Nanobody mutations against an Archaeoglobales GIY-YIG protein

The target was a GIY-YIG domain-containing protein from Archaeoglobales.

Target sequence: MVKGRSYILVLKLDRESIVEVGALGKIVFKPGYYLYVGSAKVGVSRICRHFRREKKLKWHIDYLSVVAEPLHAYLFHREECDVAAMLAERFECIPRFGCSDCLCRSHLFYSAKLPTFHAPILRPEDCR

Starting nanobody, numbered sequentially along the chain: EVQLVESGGGLVQAGGSLRLSCVASGITYRLFFMAWYRQPPGNERDWVATIINGRTYYADSVKGRFTVSRDNAKNTLYLQMNSLEPEDTATYYCWDFDNAIWGQGTLVTVSS

In silico complex, binder last:
Amino acid sequence: MVKGRSYILVLKLDRESIVEVGALGKIVFKPGYYLYVGSAKVGVSRICRHFRREKKLKWHIDYLSVVAEPLHAYLFHREECDVAAMLAERFECIPRFGCSDCLCRSHLFYSAKLPTFHAPILRPEDCR
Amino acid sequence: EVQLVESGGGLVQAGGSLRLSCVASGITYRLFFMAWYRQPPGNERDWVATIINGRTYYADSVKGRFTVSRDNAKNTLYLQMNSLEPEDTATYYCWDFDNAIWGQGTLVTVSS
């Protein structure tokens, strides 16, 4: 049976920022690294979209990416919520971010240090 | 229809070398975003190496011993495996991220 396909997008925020995240309202983001879990089922092009600055604000992550720099993404043969659960064991979360269509507490996590994972990596220059 | 076929596996003594091949076929094929995975007996598939548009990335356990490369004219992805260890014993698979397909795998057995 084919397992799910998901990714972790890593973003860097250089300074504290207050961002209006759609219906979630204003959220204060401290400087550091953010880990966003998304679906890779529609392929690499959706992931590459995150590396572009000029995009419509559709998902919660789009609002954060206005102020935070997307660095790269890690790819997994796992369901989104399984990856989110894995991250929740190591990192604090931003509650209810990116999970309106699932039962997870959050799909966005925070790390003070740049995290790494044992997984294929996709960088912005790989999208050109 | 896209297909991936791995070959080059076999039995090798520890310290030895093997080169695996993954031949891609289909209507329009580019070896753009490909990876090697391996599945040790009784375990899940585990990431080994990735090649994306000429850039290569390696799992820590294989860095310095394995090299991924490609020949676009032959639509073939290679995995050169040197200094093989018994823990490298596994079925090796290639994976195409864009087409979301696996090859059938090729068995590598490293004996001590």

All structures and effects came from computation, and none was measured by experiment.

The first candidate, Phe33Ile+Arg55Tyr, had lower predicted affinity than the starting design, which remained the incumbent. In CDR1, Phe33 had rested against the target's Val44, Leu75 and Leu122, and the smaller isoleucine no longer reached Leu122. In CDR2, tyrosine gave up Arg55's salt bridge to the target's Asp126. Either loss could have been responsible.

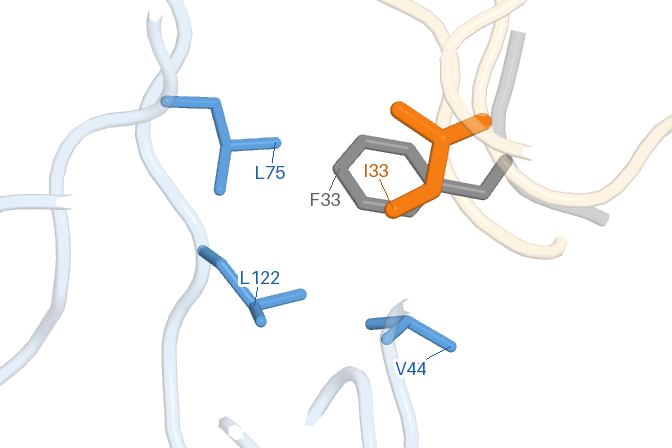
Phe33Ile near the target's Val44, Leu75 and Leu122, with the old side chain gray, the new one orange and target residues blue. Here and below, any dashes link polar atoms that lie close in one sampled model; the discussion ignores those that don't recur across predictions.

Tyr57His+Phe97Tyr+Ala100Val was computed to be unfavorable. In CDR2, His57 traded tyrosine's packing against the target's Ile121 and Arg123 for a hydrogen bond to Arg123. In CDR3, Tyr97 contacted the target's Val44 instead of Pro120, and Val100 met its Arg5. The framework also loosened its hold on the target's His118, and no single cause could be separated out.

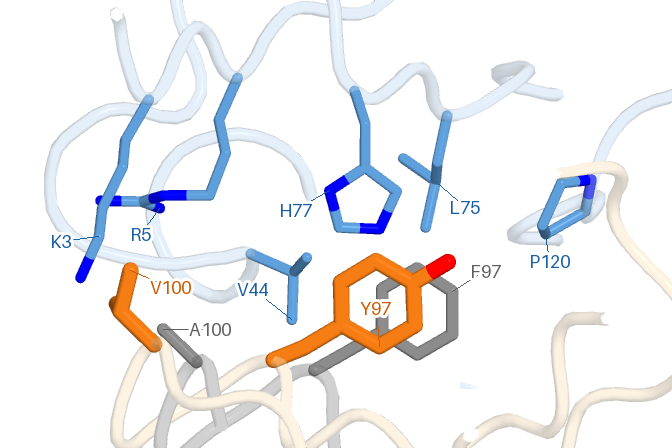
Phe97Tyr and Ala100Val with the target's Arg5, Val44, Leu75 and Pro120.

Predicted affinity was also lower for Asn53Asp+Arg55Lys+Ala59Pro, all in CDR2. Lys55 kept the salt bridge to the target's Asp126 but lost contact with Glu125, while Pro59 settled against the target's His118. Asp53 made no lasting contact and may have been repelled by those two acidic target residues.

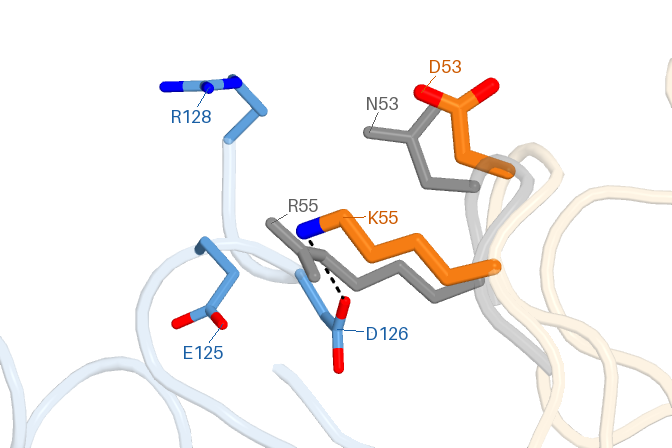
Arg55Lys and Asn53Asp near the target's Glu125, Asp126 and Arg128.

Phe32Ile+Tyr57Leu+Phe97Met gave far lower predicted affinity. Position 32 in CDR1 had little contact to lose, and Met97 preserved packing with the target's Leu75 and Pro120, but Leu57 lost the target's Arg123. The nanobody moved on the surface, and its framework Tyr37 no longer hydrogen-bonded to the target's His77.

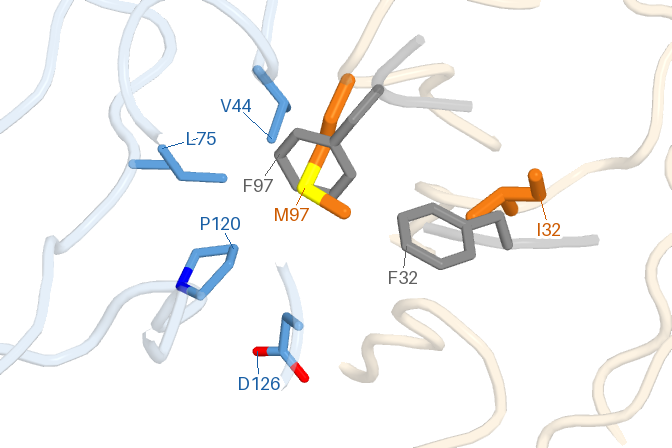
Phe97Met and Phe32Ile with the target's Val44, Leu75, Pro120 and Asp126.

Tyr57Leu+Asp98Ile+Ala100Val was computed to be strongly unfavorable. The nanobody again sat differently, leaving Leu57 and Val100 only grazing the target and Ile98, in CDR3, without a stable partner. Framework hydrogen bonds from Tyr37 and Asp46 to the target's His77 and His118 disappeared, so the added hydrophobic groups apparently bought nothing to offset lost polar contacts.

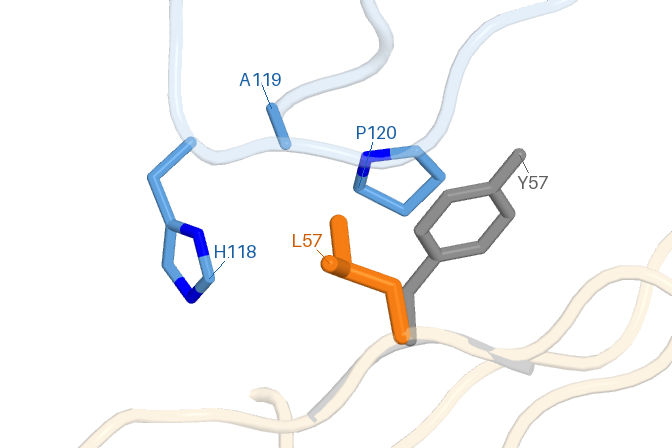
Tyr57Leu near the target's His118, Ala119 and Pro120, with the old binder overlaid on the new pose.

On its own, Tyr57Leu had lower predicted affinity than the incumbent. Leucine kept contact with the target's Ile121 but not Arg123. The nanobody's Arg55 gained a hydrogen bond to the Ile121 backbone, though it also came close to the like-charged Arg123. Leucine probably contributed to the earlier losses without accounting for their full size.

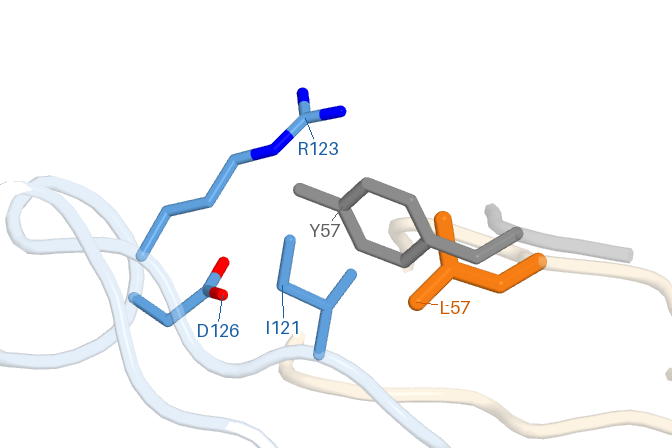
Tyr57Leu beside the target's Ile121, Arg123 and Asp126.

With Arg55Ile, predicted affinity was much lower. Arginine had lain against the target's Glu125 and formed a salt bridge with Asp126, whereas isoleucine only brushed Asp126. A short hydrocarbon side chain cannot pair with a carboxylate, which suggested that this acidic patch needed a long, positively charged partner.

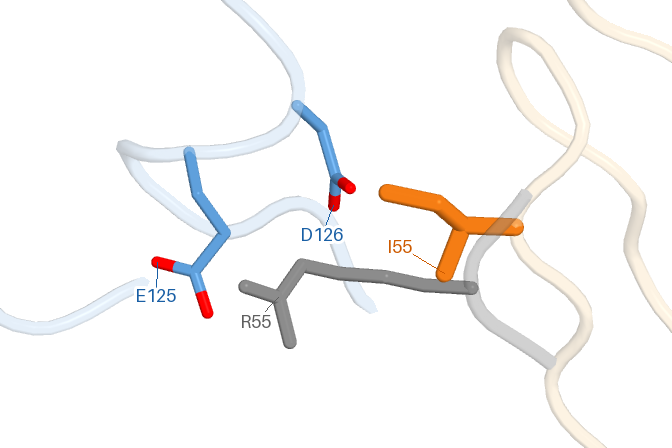
Arg55Ile near the target's Glu125 and Asp126.

Ala100Val alone was computed to be unfavorable. Valine pressed against the target's Arg5, which alanine had scarcely reached, and no contact was lost. The contacts did not explain the result, although a branched side chain might have constrained the CDR3 loop.

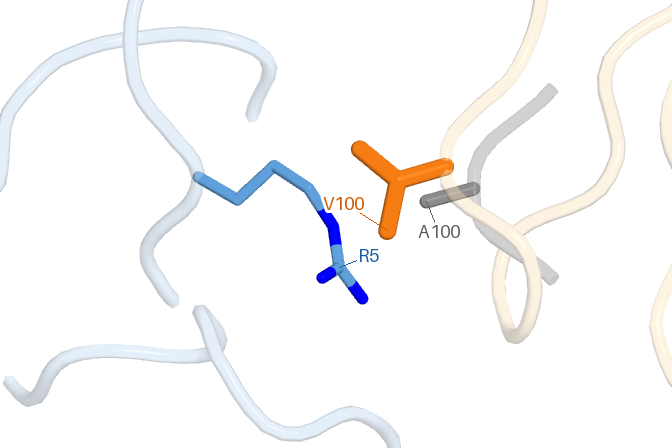
Ala100Val next to the target's Arg5.

Tyr57Gln had higher predicted affinity and became the incumbent. Glutamine gave up tyrosine's contact with the target's Arg123, but hydrogen-bonded to the backbone of Ala119 and Ile121 while lying against Pro120 and Ile121. The nanobody's Thr50 met Pro120, and Arg55 bonded to the Ile121 backbone. Leucine had produced those neighboring changes too, so the advantage probably came from the amide, which can both donate and accept hydrogen bonds along an exposed backbone.

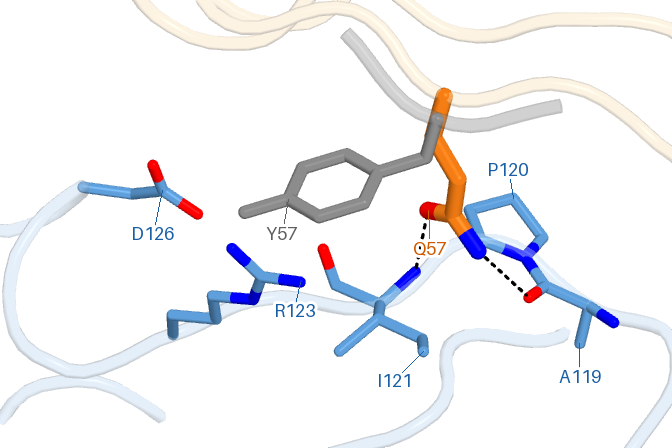
Tyr57Gln along the target's Ala119, Pro120, Ile121 and Arg123.

Phe97Arg was computed to be highly unfavorable, and no reliable binding arrangement emerged for it. In the incumbent, the Phe97 ring sat against the target's Val44 and Leu75, with its backbone bonded to the target's Arg5. A positive charge was probably ill suited to a hydrophobic patch bordered by another arginine.

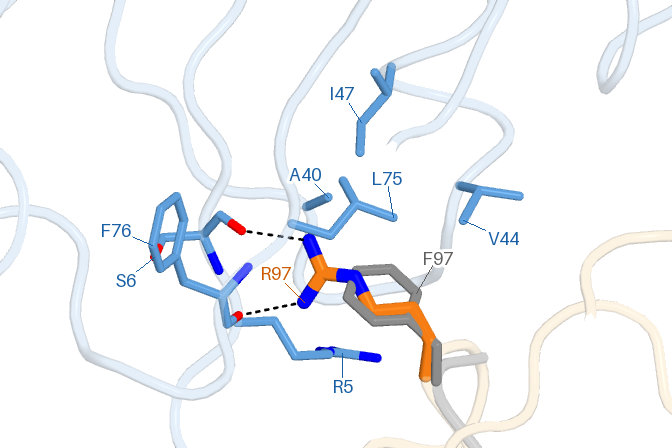
Phe97Arg among the target's Arg5, Ala40, Val44, Ile47 and Leu75.

The candidate Phe33Trp+Thr50Ser+Arg55Gln showed lower predicted affinity. Trp33 added contact with the target's Leu122, and Ser50 in CDR2 retained Pro120. Gln55, however, lost both the Asp126 salt bridge and the Ile121 backbone bond, and the nanobody's Gln57 lost its bond to Ala119. This fitted a need for charge at position 55, though the mutations were not separated.

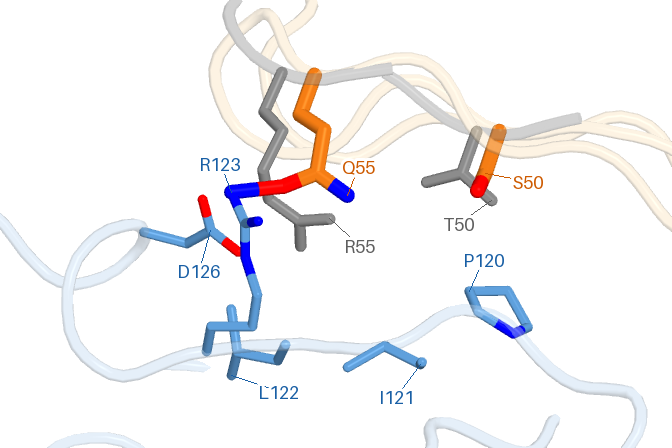
Arg55Gln and Thr50Ser with the target's Pro120, Ile121, Arg123 and Asp126.

Leu31Lys+Asp98Asn+Ala100Gly was computed to be favorable, and all three mutations were carried forward. In CDR1, Lys31 hydrogen-bonded to the backbone of the target's Arg128, where leucine had made no persistent contact. Asn98 kept aspartate's bond to the target's Val44 backbone and added one from its own backbone to Arg5. Gly100 stayed marginal to the interface. The new polar contacts plausibly helped, but the credit belonged to the set.

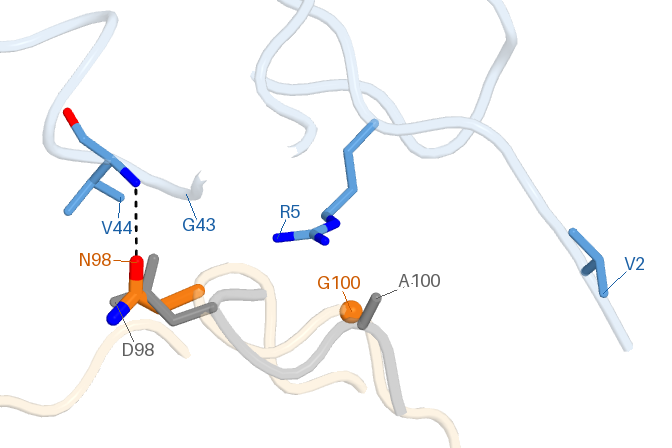
Asp98Asn and Ala100Gly near the target's Arg5, Gly43 and Val44.

Predicted affinity was lower with Ala35Asp, at the end of CDR1. Both residues only skimmed the target's Pro120, but with aspartate the nanobody's Gln57 lost contact with that proline and its bond to Ala119, and Phe33 lost Leu122. An unpaired charge at this spot may have disturbed the neighboring contacts.

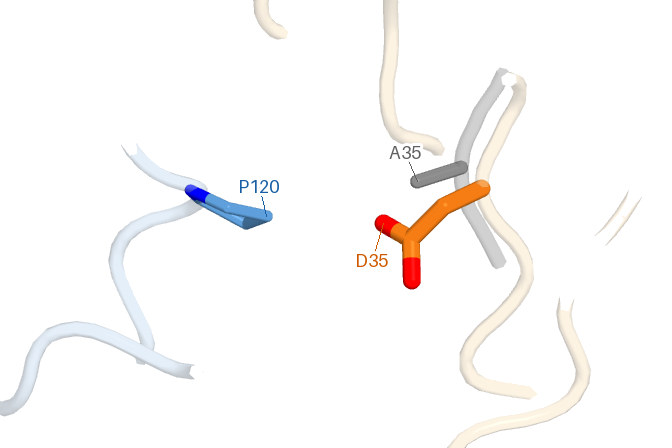
Ala35Asp near the target's Pro120.

Asn53Ser+Gln57Leu+Asn98Glu had much lower predicted affinity. Ser53 remained at the fringe near the target's Asp126, and Glu98 kept asparagine's hydrogen bonds. Leu57 could not bond to the backbone of the target's Ala119 and Ile121, and it also lost Pro120. That was the likeliest cause, although the new charge at position 98 may have contributed.

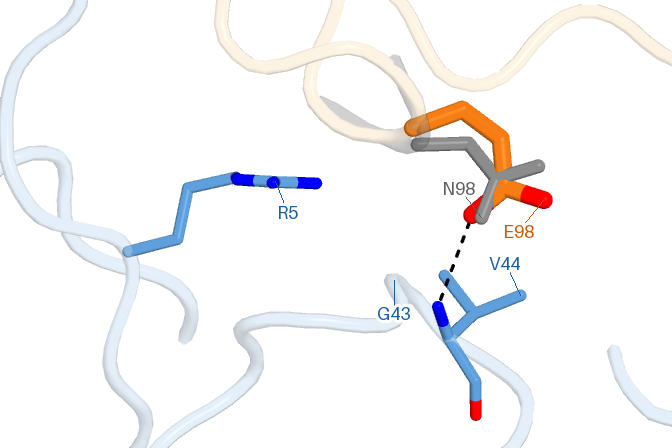
Asn98Glu with the target's Arg5, Gly43 and Val44.

The single mutation Phe97Leu was computed to be unfavorable. In this incumbent, phenylalanine touched the target's Arg5, Ala40, Val44, Ile47 and Leu75. Leucine kept the backbone bond to Arg5 but packed only against Leu75 and Pro120. Hydrophobicity alone seemed insufficient, and the broad ring probably filled the site better.

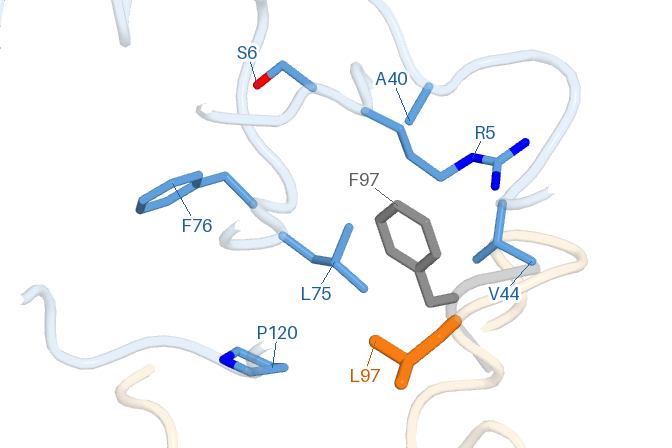
Phe97Leu among the target's Arg5, Ala40, Val44, Leu75 and Pro120.

For Lys31Pro, predicted affinity was lower. Proline lost lysine's hydrogen bond to the backbone of the target's Arg128, and the nanobody's Gln57 lost its bond to Ala119. The result supported a role for lysine, though proline's rigid backbone could also have reshaped CDR1.

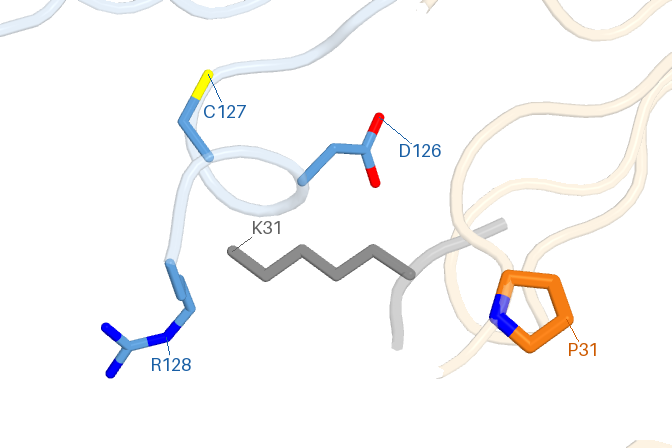
Lys31Pro near the target's Asp126, Cys127 and Arg128.

Phe32Tyr+Phe33Tyr gave higher predicted affinity and replaced the incumbent. Position 32 had no consistent target contact before or after. Tyr33 preserved the ring's packing against the target's Val44 and Leu122 and added a hydrogen bond to the Asp126 backbone. Its hydroxyl was the more apparent source of the gain, but neither mutation was tested alone.

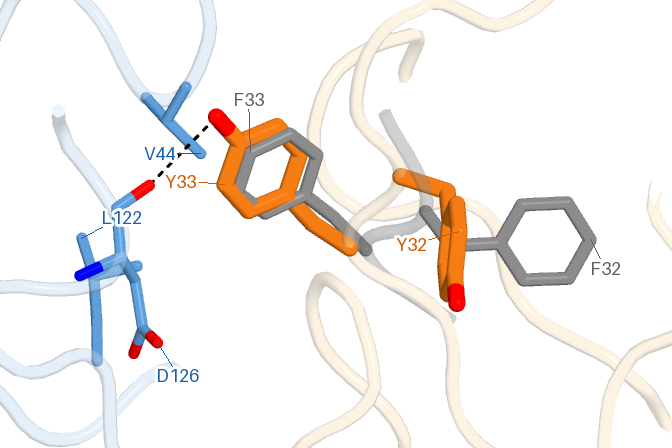
Phe33Tyr and Phe32Tyr with the target's Val44, Leu122 and Asp126.

Gly100Ser left predicted affinity essentially unchanged, and the incumbent was kept. Serine made fuller contact with the target's Arg5 than glycine had, while the nanobody's Tyr33 lost its bond to the Asp126 backbone. These effects may have offset each other, and the position appeared to tolerate a small polar side chain.

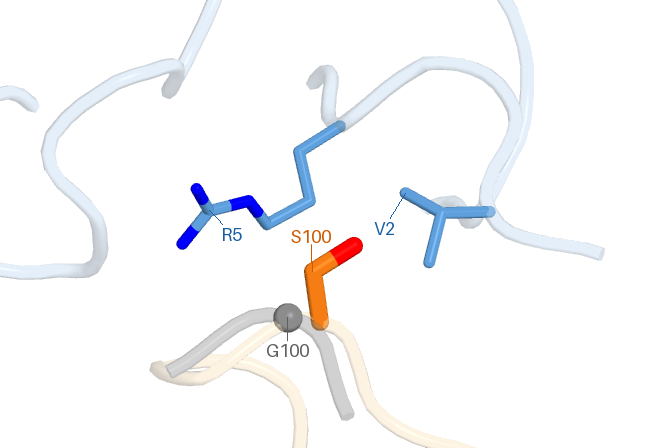
Gly100Ser near the target's Val2 and Arg5.

Tyr33Trp was computed to be very unfavorable. Tryptophan still lay against the target's Val44 and Leu122 but lacked the hydrogen bond to the Asp126 backbone. Since the Gly100Ser candidate had lost that bond at no clear cost, the bulkier ring may also have fitted poorly.

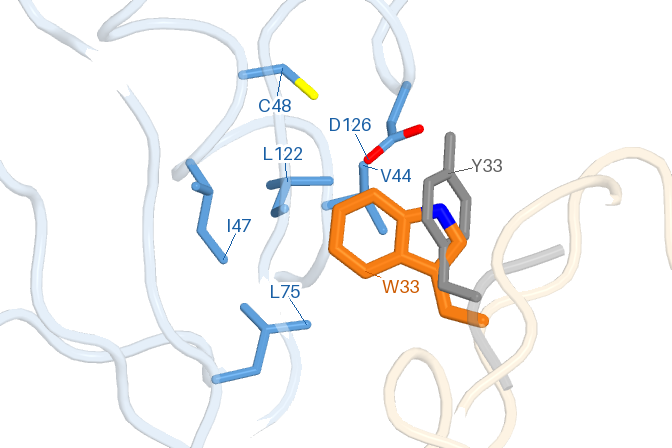
Tyr33Trp among the target's Val44, Ile47, Leu75, Leu122 and Asp126.

The best design overall was the start plus Leu31Lys+Phe32Tyr+Phe33Tyr+Tyr57Gln+Asp98Asn+Ala100Gly. Its predicted affinity was far higher than the starting nanobody's, and its interface was modelled with confidence.

Final sequence: EVQLVESGGGLVQAGGSLRLSCVASGITYRKYYMAWYRQPPGNERDWVATIINGRTQYADSVKGRFTVSRDNAKNTLYLQMNSLEPEDTATYYCWDFNNGIWGQGTLVTVSS

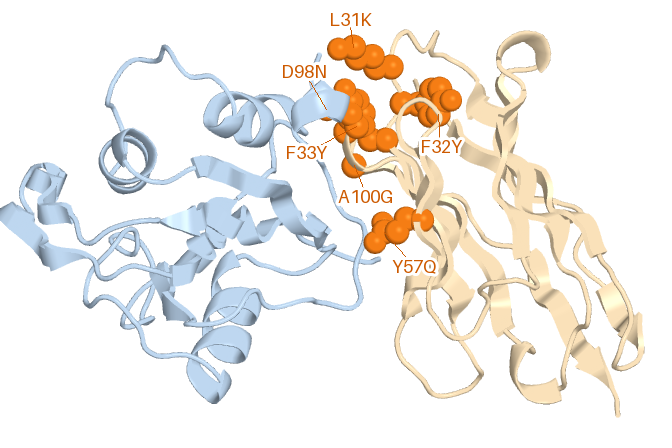
The whole final complex, with the target pale blue, the nanobody pale orange and side chains that differ from the start as orange spheres.

The predictions favored a binder that combined aromatic packing around the target's Val44, Leu75 and Leu122 with hydrogen bonds to the target's backbone. On the nanobody, this meant phenylalanine at 97 and tyrosine at 33 for the hydrophobic surface, glutamine at 57 for the backbone of Ala119 and Ile121, and arginine at 55 for the charge of Asp126. Lys31 and Asn98 supplied further backbone bonds, and position 100 suited glycine or serine. The unmutated Tyr37, Asp46, Trp47, Trp95 and Trp102 held the target's surface around His77 and His118. The predictions argued against an uncharged residue at 55, leucine at 57, arginine or leucine at 97, tryptophan at 33, aspartate at 35, proline at 31 and valine at 100.